Biochemist: The target is glycine cleavage system H protein from Methylophaga.

Target sequence: MVDVNQRFFSSQHIWLTPLDGGNELRLGISEFLQDQLGDITHVHLPVIGQNYYIGDSLFVIESMKSATEFYSLLTGVVTAVNLPLTDTPQLINQDPFDTGWLCQMNVSDITHLPETLMSLAAYEAMLDG

Starting minibinder sequence: SRPLTKEERESVKKDVKELEKELKEELDKQPFSPKDKAFGEKVIEILMKEFREYSADPGFTKEARARLKKAILKMLKNFIFLKNIENAEKQ

The two are predicted to dock like this:
């Protein structure tokens, strides 16, 4: 059973948060990852209304150090993107869990998310290990 | 949903074996400390668990599995790249 207030984490350091009232998830990157990337200079956001399948490129984050491509672990439709990031990508560095969110995705069955998604505690254990 | 056929199970086993070998080889190329290598091995374990989970679904086609295999390899390479940047900055 998915706790709609519970944030999940992937091995790519993406967090996913269920949104109230539907099969919609909000996605961003973890505090650990934004620190690893350093100052973020540009974000390539996904396209609202487009279908993304497991394995598709979802977004790209450019920093002073690199351009890093991230892939979807879910099949769904992007329903919203954080447009302020086009002008102010450093919001991801400043507040990756709130104002620095990246996109929202509607998925067909939010109750069957991949079992490999981690709780915060499991994710932190992976980082310390 | 149905159980996988024998042919499907053997195809999945082959892809699992090949992917795991490729991931381990990519990690083993790196001049990582024992701690960083152990962390990378945990990342591989998680990625392989994800791959096996999706591959066990008969609705997950061979074409979709090939795409996920490529993406998982890129995910590990991203981890390696970021770890190398972190390690270079500590010097």
């Amino acid at each position: 059973m998915v706790d709609v207030n519970q944030r999940f984490f992937s091995s790519q350091h993406i967090w996913l948060t269920p949104l109230d009232g539907g099969n919609e998830l909000r996605l961003g990157i973890s505090e650990f990852l934004q620190d690893q990337l350093g100052d973020i200079t540009h974000v390539h956001l996904p396209v609202i209304g487009q279908n993304y399948y497991i394995g598709d490129s979802l977004f790209v984050i450019e920093s002073m150090k690199s351009a890093t491509e991230f892939y979807s672990l879910l099949t769904g439709v992007v329903t919203a993107v954080n447009l302020p990031l086009t002008d102010t990508p450093q919001l991801i560095n400043q507040d990756p869990f709130d104002t620095g969110w990246l996109c929202q995705m509607n998925v067909s069955d939010i109750t069957h998310l991949p079992e490999t998604l981690m709780s915060l505690a499991a994710y932190e254990a992976m980082l310390d290990g | 949903s149905r159980p996988l056929t024998k042919e499907e199970r053997e195809s999945v086993k082959k892809d699992v074996k090949e992917l795991e070998k490729e991931l381990k080889e990519e990690l083993d190329k790196q001049p990582f400390s024992p701690k960083d290598k152990a962390f990378g091995e945990k990342v591989i374990e998680i990625l392989m668990k994800e791959f096996r989970e999706y591959s066990a679904d008969p609705g997950f086609t061979k074409e979709a599995r090939a795409r996920l295999k490529k993406a998982i390899l890129k995910m590990l390479k991203n981890f390696i790249f970021l770890k190398n940047i972190e390690n270079a900055e500590k010097q």

Structural biologist: All the structures and changes in binding we discuss are computed, not measured.

Biochemist: The first variant has F to M at position 81, in the binder's third helix, where F81 rests against target S66. Does it bind more tightly or more loosely?

Structural biologist: Far more tightly, by prediction, so it becomes the parent for further substitutions. M81 still touches S66. Binder R67 gains contact with target G55 and a hydrogen bond to the backbone of I54. Binder E50 switches its hydrogen bond from target T116 to S11, and binder E86 loses one to target Q36. The binder may settle differently without the rigid ring, though the local contact does not explain the gain.

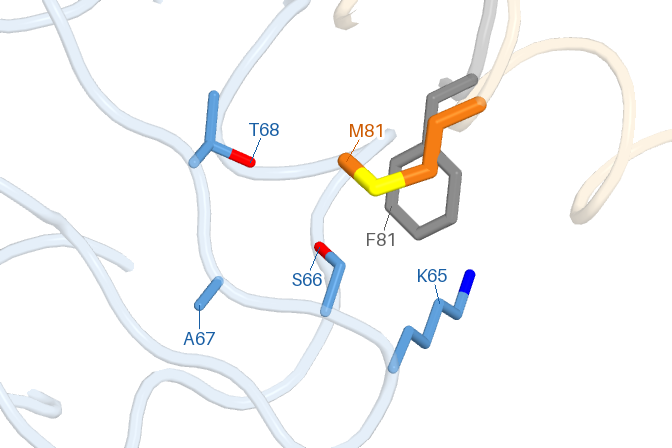
F to M at position 81 near target K65, S66 and T68, with the old side chain gray, the new one orange and target residues blue. These views use one predicted model apiece and draw its polar contacts as dashes; some don't hold up in repeat predictions, and the text doesn't count them.

Biochemist: Binder F60 lies in a loop and leans on target I54. What follows from F to V at position 60?

Structural biologist: Predicted binding becomes weaker, and the parent stays. V60 makes no lasting target contact, and binder Y54 and R67 lose their hydrogen bonds to the target backbone. Valine is probably too short to reach I54 from the loop.

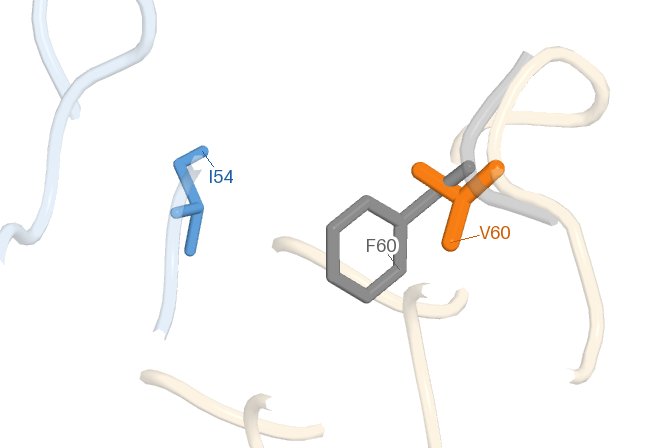
F to V at position 60, with target I54.

Biochemist: In helix 3, binder R67 forms a salt bridge with target D56, and binder A71 sits against target G55 and Y71. Do R to M at position 67 and A to L at position 71 weaken or strengthen the association?

Structural biologist: They weaken it greatly in the prediction, and no reliable pose emerges. Methionine cannot form the salt bridge, and leucine may crowd a tight spot, but this pair cannot separate those effects.

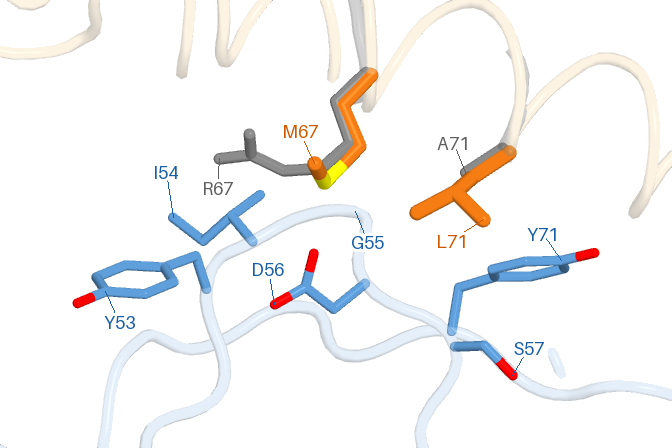
R to M at position 67 and A to L at position 71, overlaid on the parent's pose near target G55, D56 and Y71.

Biochemist: How is binding affected by R to Q at position 67 alone, replacing the arginine that meets target I54, G55 and D56?

Structural biologist: Very negatively, as modelled. Q67 touches target G55 and hydrogen-bonds to its backbone, but the salt bridge and the bond to I54 are gone. A neutral amide seems a poor replacement for a side chain that engages the acidic D56.

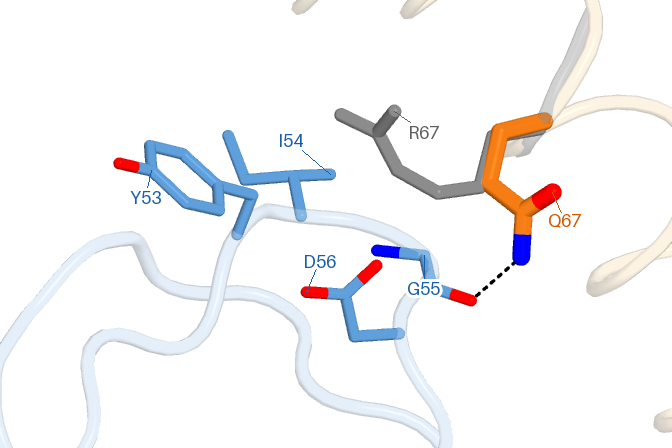
R to Q at position 67, with target I54, G55 and D56.

Biochemist: Binder E50, in helix 2, contacts target S11 and T116, while binder E89, in helix 3, pairs with target K65. Which way does binding move with E to G at position 50 and E to D at position 89?

Structural biologist: Downward, the prediction says. D89 keeps the salt bridge, whereas G50 loses the S11 bond and only grazes T116. I suspect glycine, which removes a side chain and tends to destabilize helices, although neither substitution is tested alone.

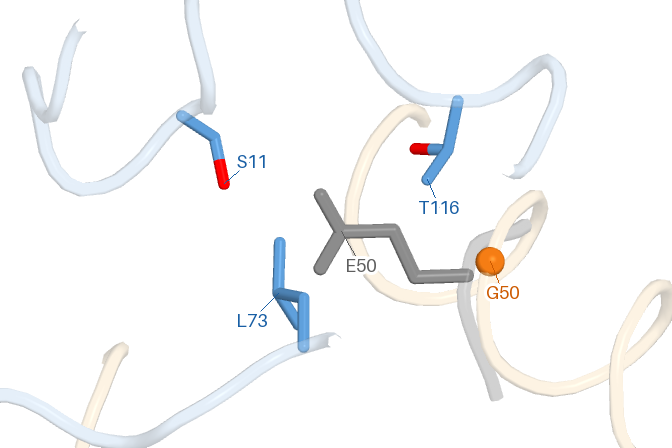
E to G at position 50, with target S11, L73 and T116.

Biochemist: True or false: replacing those same glutamates, with E to K at position 50 and E to H at position 89, costs binding.

Structural biologist: True, the predicted loss is large, with no trustworthy pose to inspect. Reversing the charge at 50 or giving up the acidic partner of target K65 could each contribute.

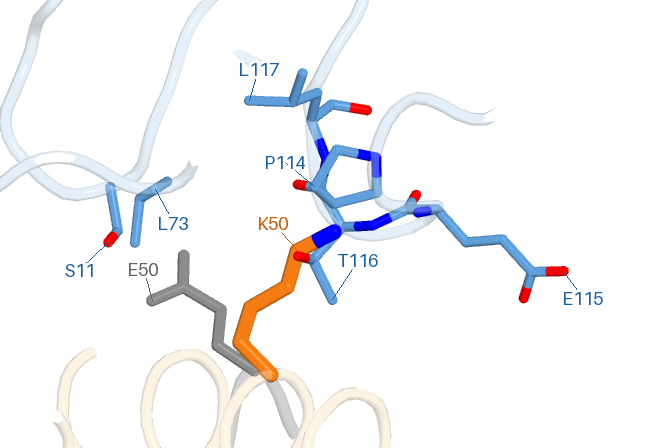
E to K at position 50, overlaid on the parent's pose near target S11, L73 and T116.

Biochemist: Take F to W at position 60 with R to S at position 67. Both original residues contact target I54, and the arginine also reaches G55 and D56. Tighter or looser?

Structural biologist: Much looser, by prediction, and the binder's placement is uncertain. Serine is probably too short to engage D56, and the effect of the bulkier tryptophan cannot be read separately.

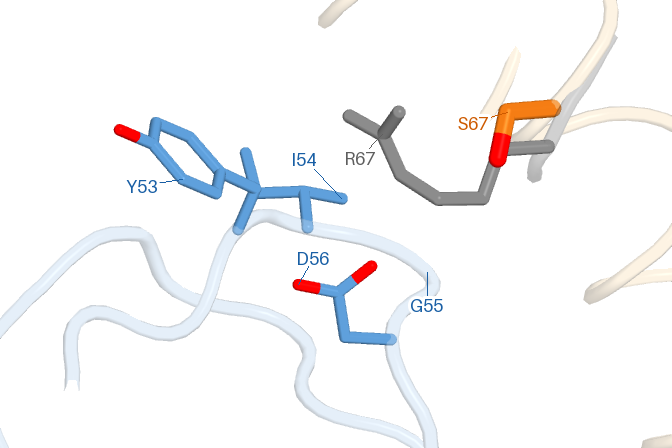
R to S at position 67, with target I54, G55 and D56.

Biochemist: Binder M75, in helix 3, lies against target Q12 and Y71. What comes of M to E at position 75, together with E to K at position 50, beside target S11 and T116?

Structural biologist: Computed binding becomes far weaker, without a dependable pose. Burying a carboxylate against the target's Y71 ring would plausibly be costly, but the lysine appears in another poor variant and may share the blame.

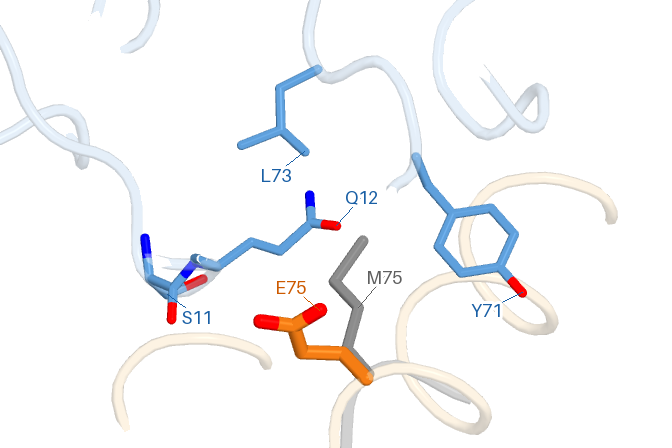
M to E at position 75, overlaid on the parent's pose near target Q12 and Y71.

Biochemist: Binder Y54, in helix 2, touches target I54, L73 and P114 and hydrogen-bonds to the L73 backbone. Does Y to V at position 54 weaken or strengthen the association?

Structural biologist: It weakens the modelled association. V54 reaches only target I54, and binder R67 loses its contacts with target I54 and G55. A short, branched side chain probably spans this gap poorly, and valine is also less suited to a helix.

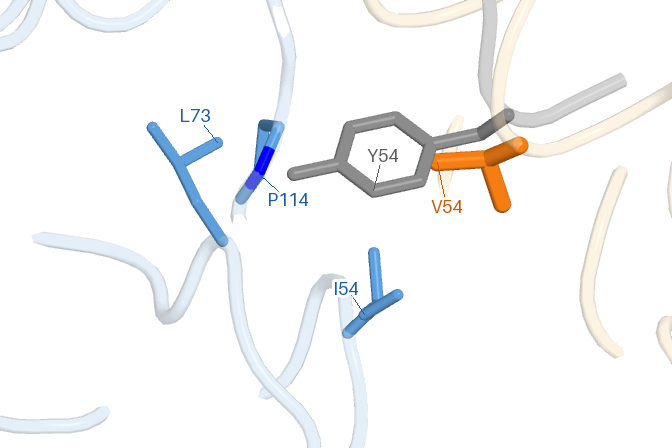
Y to V at position 54, with target I54, L73 and P114.

Biochemist: In helix 2, binder F39 now just brushes target M126, L127 and G129, and binder L47 hardly reaches target S11. How do F to A at position 39 and L to D at position 47 affect binding?

Structural biologist: Positively, in the prediction, and this variant becomes the parent. A39 only skims G129, while D47 takes over the S11 hydrogen bond from binder E50. E50 now touches target L73, and binder I46 gains target S11 and M118. Aspartate may suit the serine hydroxyl better than leucine does, though either substitution could supply the gain.

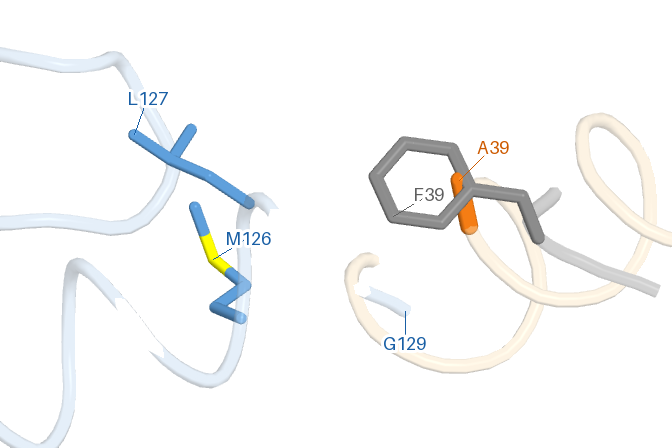
F to A at position 39, with target M126, L127 and G129.

Biochemist: Which direction does binding take with A to M at position 71, where the alanine nestles against target G55 and Y71?

Structural biologist: Sharply downward, as computed. M71 keeps those neighbors and adds target L73, but binder F60 and L68 both lose target I54, and binder E50 loses L73. The longer side chain probably wedges the surfaces apart, which would also fit the earlier variant with leucine here.

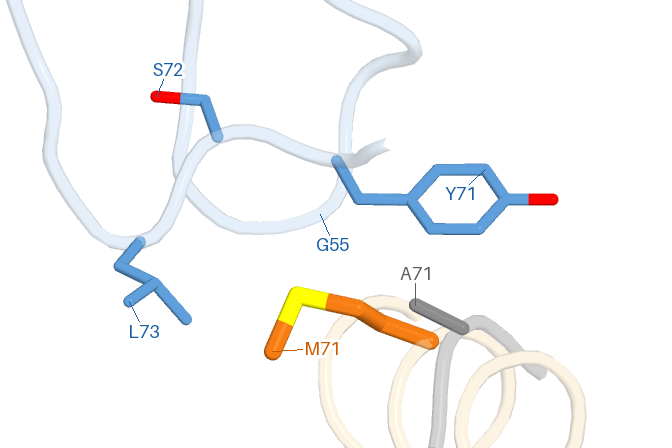
A to M at position 71, with target G55, Y71 and L73.

Biochemist: Binder Y54 meets target I54, P114 and the L73 backbone, and binder I85, in helix 3, meets target K65. True or false: Y to Q at position 54 with I to L at position 85 costs binding.

Structural biologist: False, predicted binding is about the same, and the parent is kept. L85 still touches K65, while Q54 retains only target I54. Valine kept that same contact and fared worse, so these contacts do not explain the difference. Glutamine may suit the helix better, or L85 may compensate.

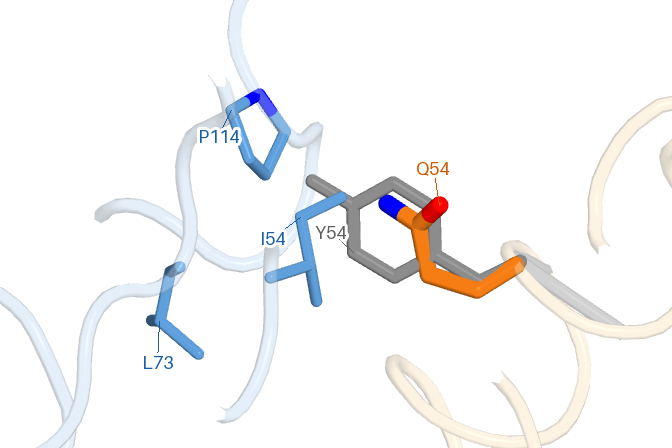
Y to Q at position 54, with target I54, L73 and P114.

Biochemist: Binder E53, in helix 2, sits near the like-charged target E115, and binder R67 pairs with target D56. Is binding tighter or looser with E to K at position 53 and R to H at position 67?

Structural biologist: Looser, according to the prediction. K53 makes only glancing contact with target L113 and E115. H67 hydrogen-bonds to target D56 and the G55 backbone, and binder F60 loses target I54. The charge reversal creates no new salt bridge while the old one disappears, which may explain the net loss.

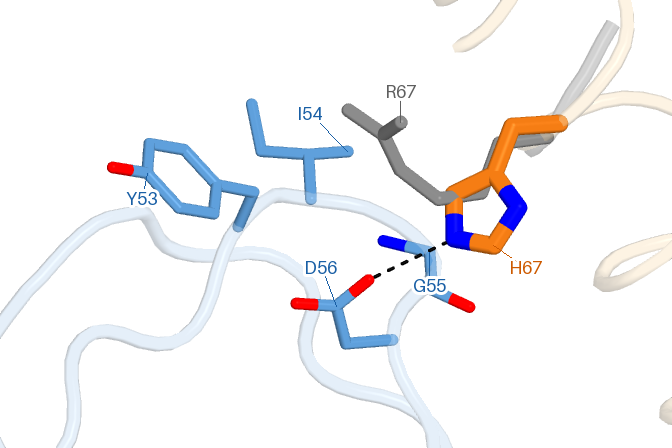
R to H at position 67, with target I54, G55 and D56.

Biochemist: Binder L68, in helix 3, presses on target I54. What is the consequence of L to I at position 68?

Structural biologist: Binding is predicted to weaken. I68 still touches I54, though binder E50 loses target L73. The contacts say little about why; branching nearer the backbone may spoil the fit.

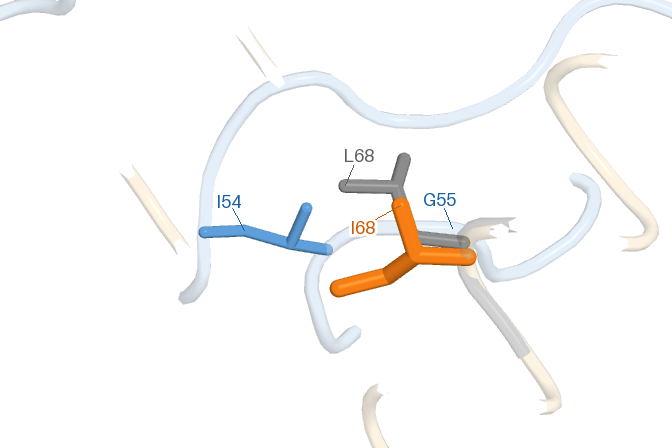
L to I at position 68, with target I54 and G55.

Biochemist: Does L to R at position 68, at that same contact with target I54, weaken or strengthen the association?

Structural biologist: It severely weakens the predicted association, leaving no convincing pose. A long, charged side chain is probably ill suited to this hydrophobic contact. Together with the isoleucine result, that suggests both shape and nonpolar character matter.

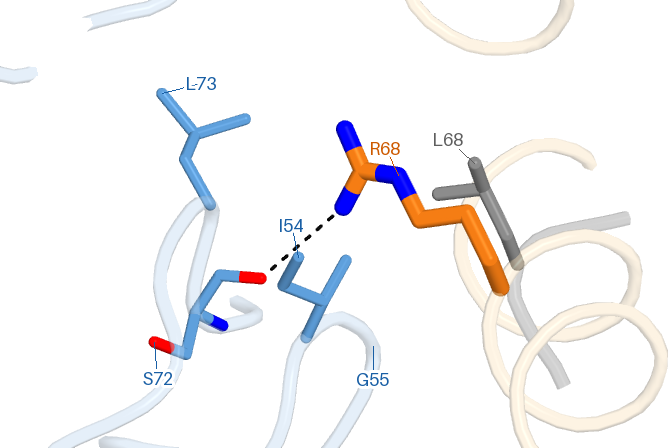
L to R at position 68, overlaid on the parent's pose near target I54, G55 and L73.

Biochemist: Binder D47 hydrogen-bonds to target S11, and binder E53 lies near target E115. How is binding affected by D to L at position 47 with E to K at position 53?

Structural biologist: Very negatively, by prediction. L47 and K53 scarcely reach those partners, binder I46 loses target M126, and binder F60 and R67 lose contacts with target I54. This fits a useful role for D47, but both variants carrying K53 do poorly, so the lysine may matter too.

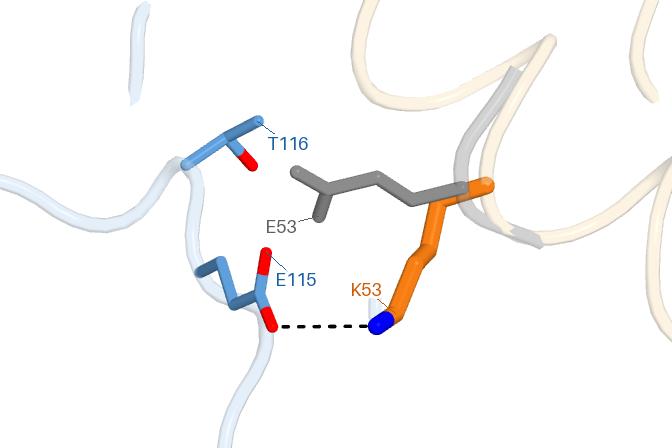
E to K at position 53, with target E115 and T116.

Biochemist: Binder E50 now rests on target L73 and T116, and binder M81 on target S66. Where does binding move with E to L at position 50 and M to N at position 81?

Structural biologist: Upward, as modelled, and both substitutions pass into the new parent. L50 contacts target L73, P114 and T116, while N81 only grazes S66. Binder E53 gains a hydrogen bond to the target T116 backbone and is no longer close to the charge of E115. Leucine plausibly suits this largely nonpolar patch, although its effect is not isolated from the asparagine's.

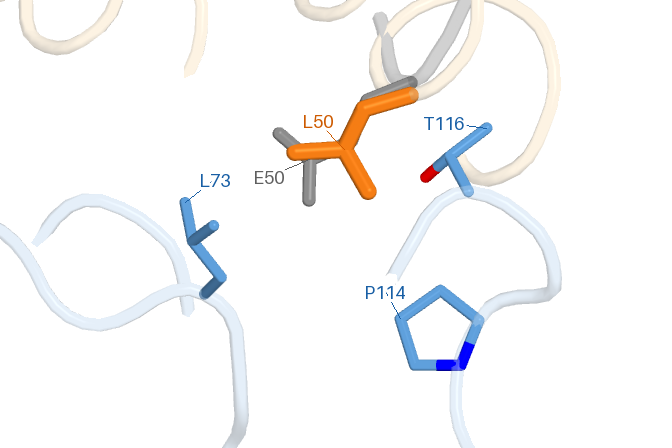
E to L at position 50, with target L73, P114 and T116.

Biochemist: Binder E89 forms a salt bridge with target K65. True or false: E to Q at position 89 costs binding.

Structural biologist: False, computed binding is essentially retained, and the parent stays. Q89 touches and hydrogen-bonds to K65, and binder E86 regains its bond to target Q36. A neutral polar partner appears sufficient for this lysine.

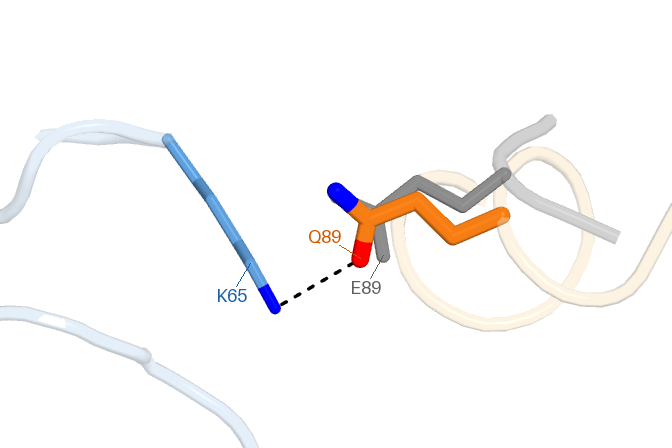
E to Q at position 89, with target K65.

Biochemist: Binder R67 engages target I54, G55 and D56, and binder I85 lies along target K65. Do R to H at position 67 and I to Q at position 85 make binding tighter or looser?

Structural biologist: Neither; the variant is predicted to bind about as well and is not carried forward. H67 hydrogen-bonds to target D56 and the G55 backbone, while Q85 keeps target K65 and adds a hydrogen bond to S66. Histidine may partly stand in for arginine because it still engages D56, and Q85 may offset any loss.

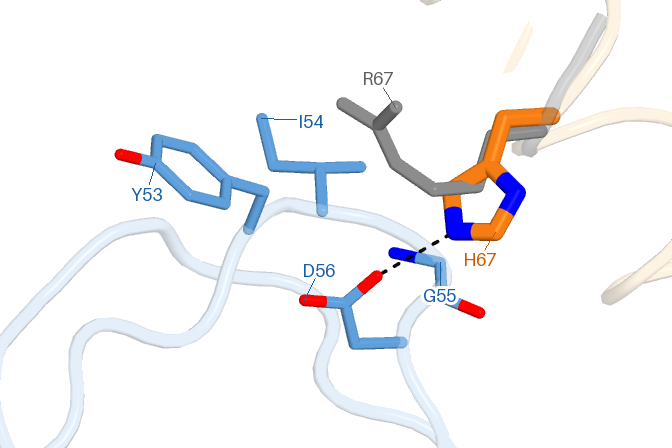
R to H at position 67, beside target Y53, I54, G55 and D56.

Biochemist: Which design ranks highest overall?

Structural biologist: The current parent, with A39, D47, L50 and N81, which is predicted to bind far better than the starting design.

Its sequence: SRPLTKEERESVKKDVKELEKELKEELDKQPFSPKDKAAGEKVIEIDMKLFREYSADPGFTKEARARLKKAILKMLKNFINLKNIENAEKQ

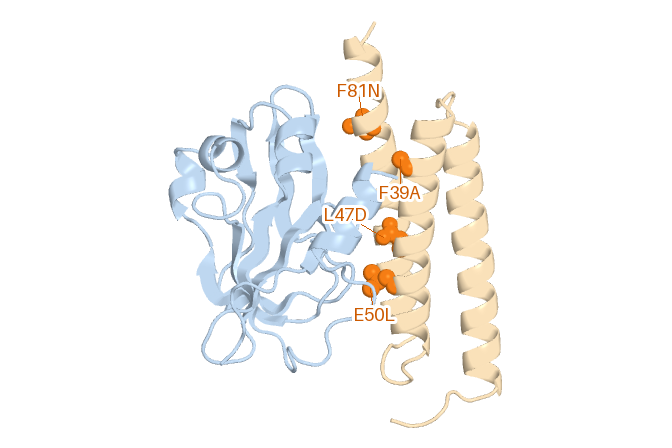
The whole final complex, with the target pale blue, the binder pale orange and side chains that differ from the start as orange spheres.

Biochemist: What does this target want from a binder?

Structural biologist: The predictions favor a close fit around target I54, G55 and D56: phenylalanine at binder position 60, leucine at 68, a small alanine at 71, and a partner for D56 at 67, with arginine the best supported. Binder M75 covers target Q12 and Y71, though it is never changed alone.

On helix 2, they favor aspartate at 47 to accept a hydrogen bond from target S11, and leucine at 50 against target L73, P114 and T116, both on the evidence of paired substitutions. Tyrosine suits binder position 54, where glutamine may also serve. Positions 85 and 89, beside target K65, look tolerant, and position 81 fares better without phenylalanine.

The predictions argue against bulk at 71, arginine or isoleucine at 68, valine at 54 or 60, and anything at 67 that loses hold of target D56. Less certainly, they also disfavor glycine or lysine at 50, lysine at 53 and glutamate at 75.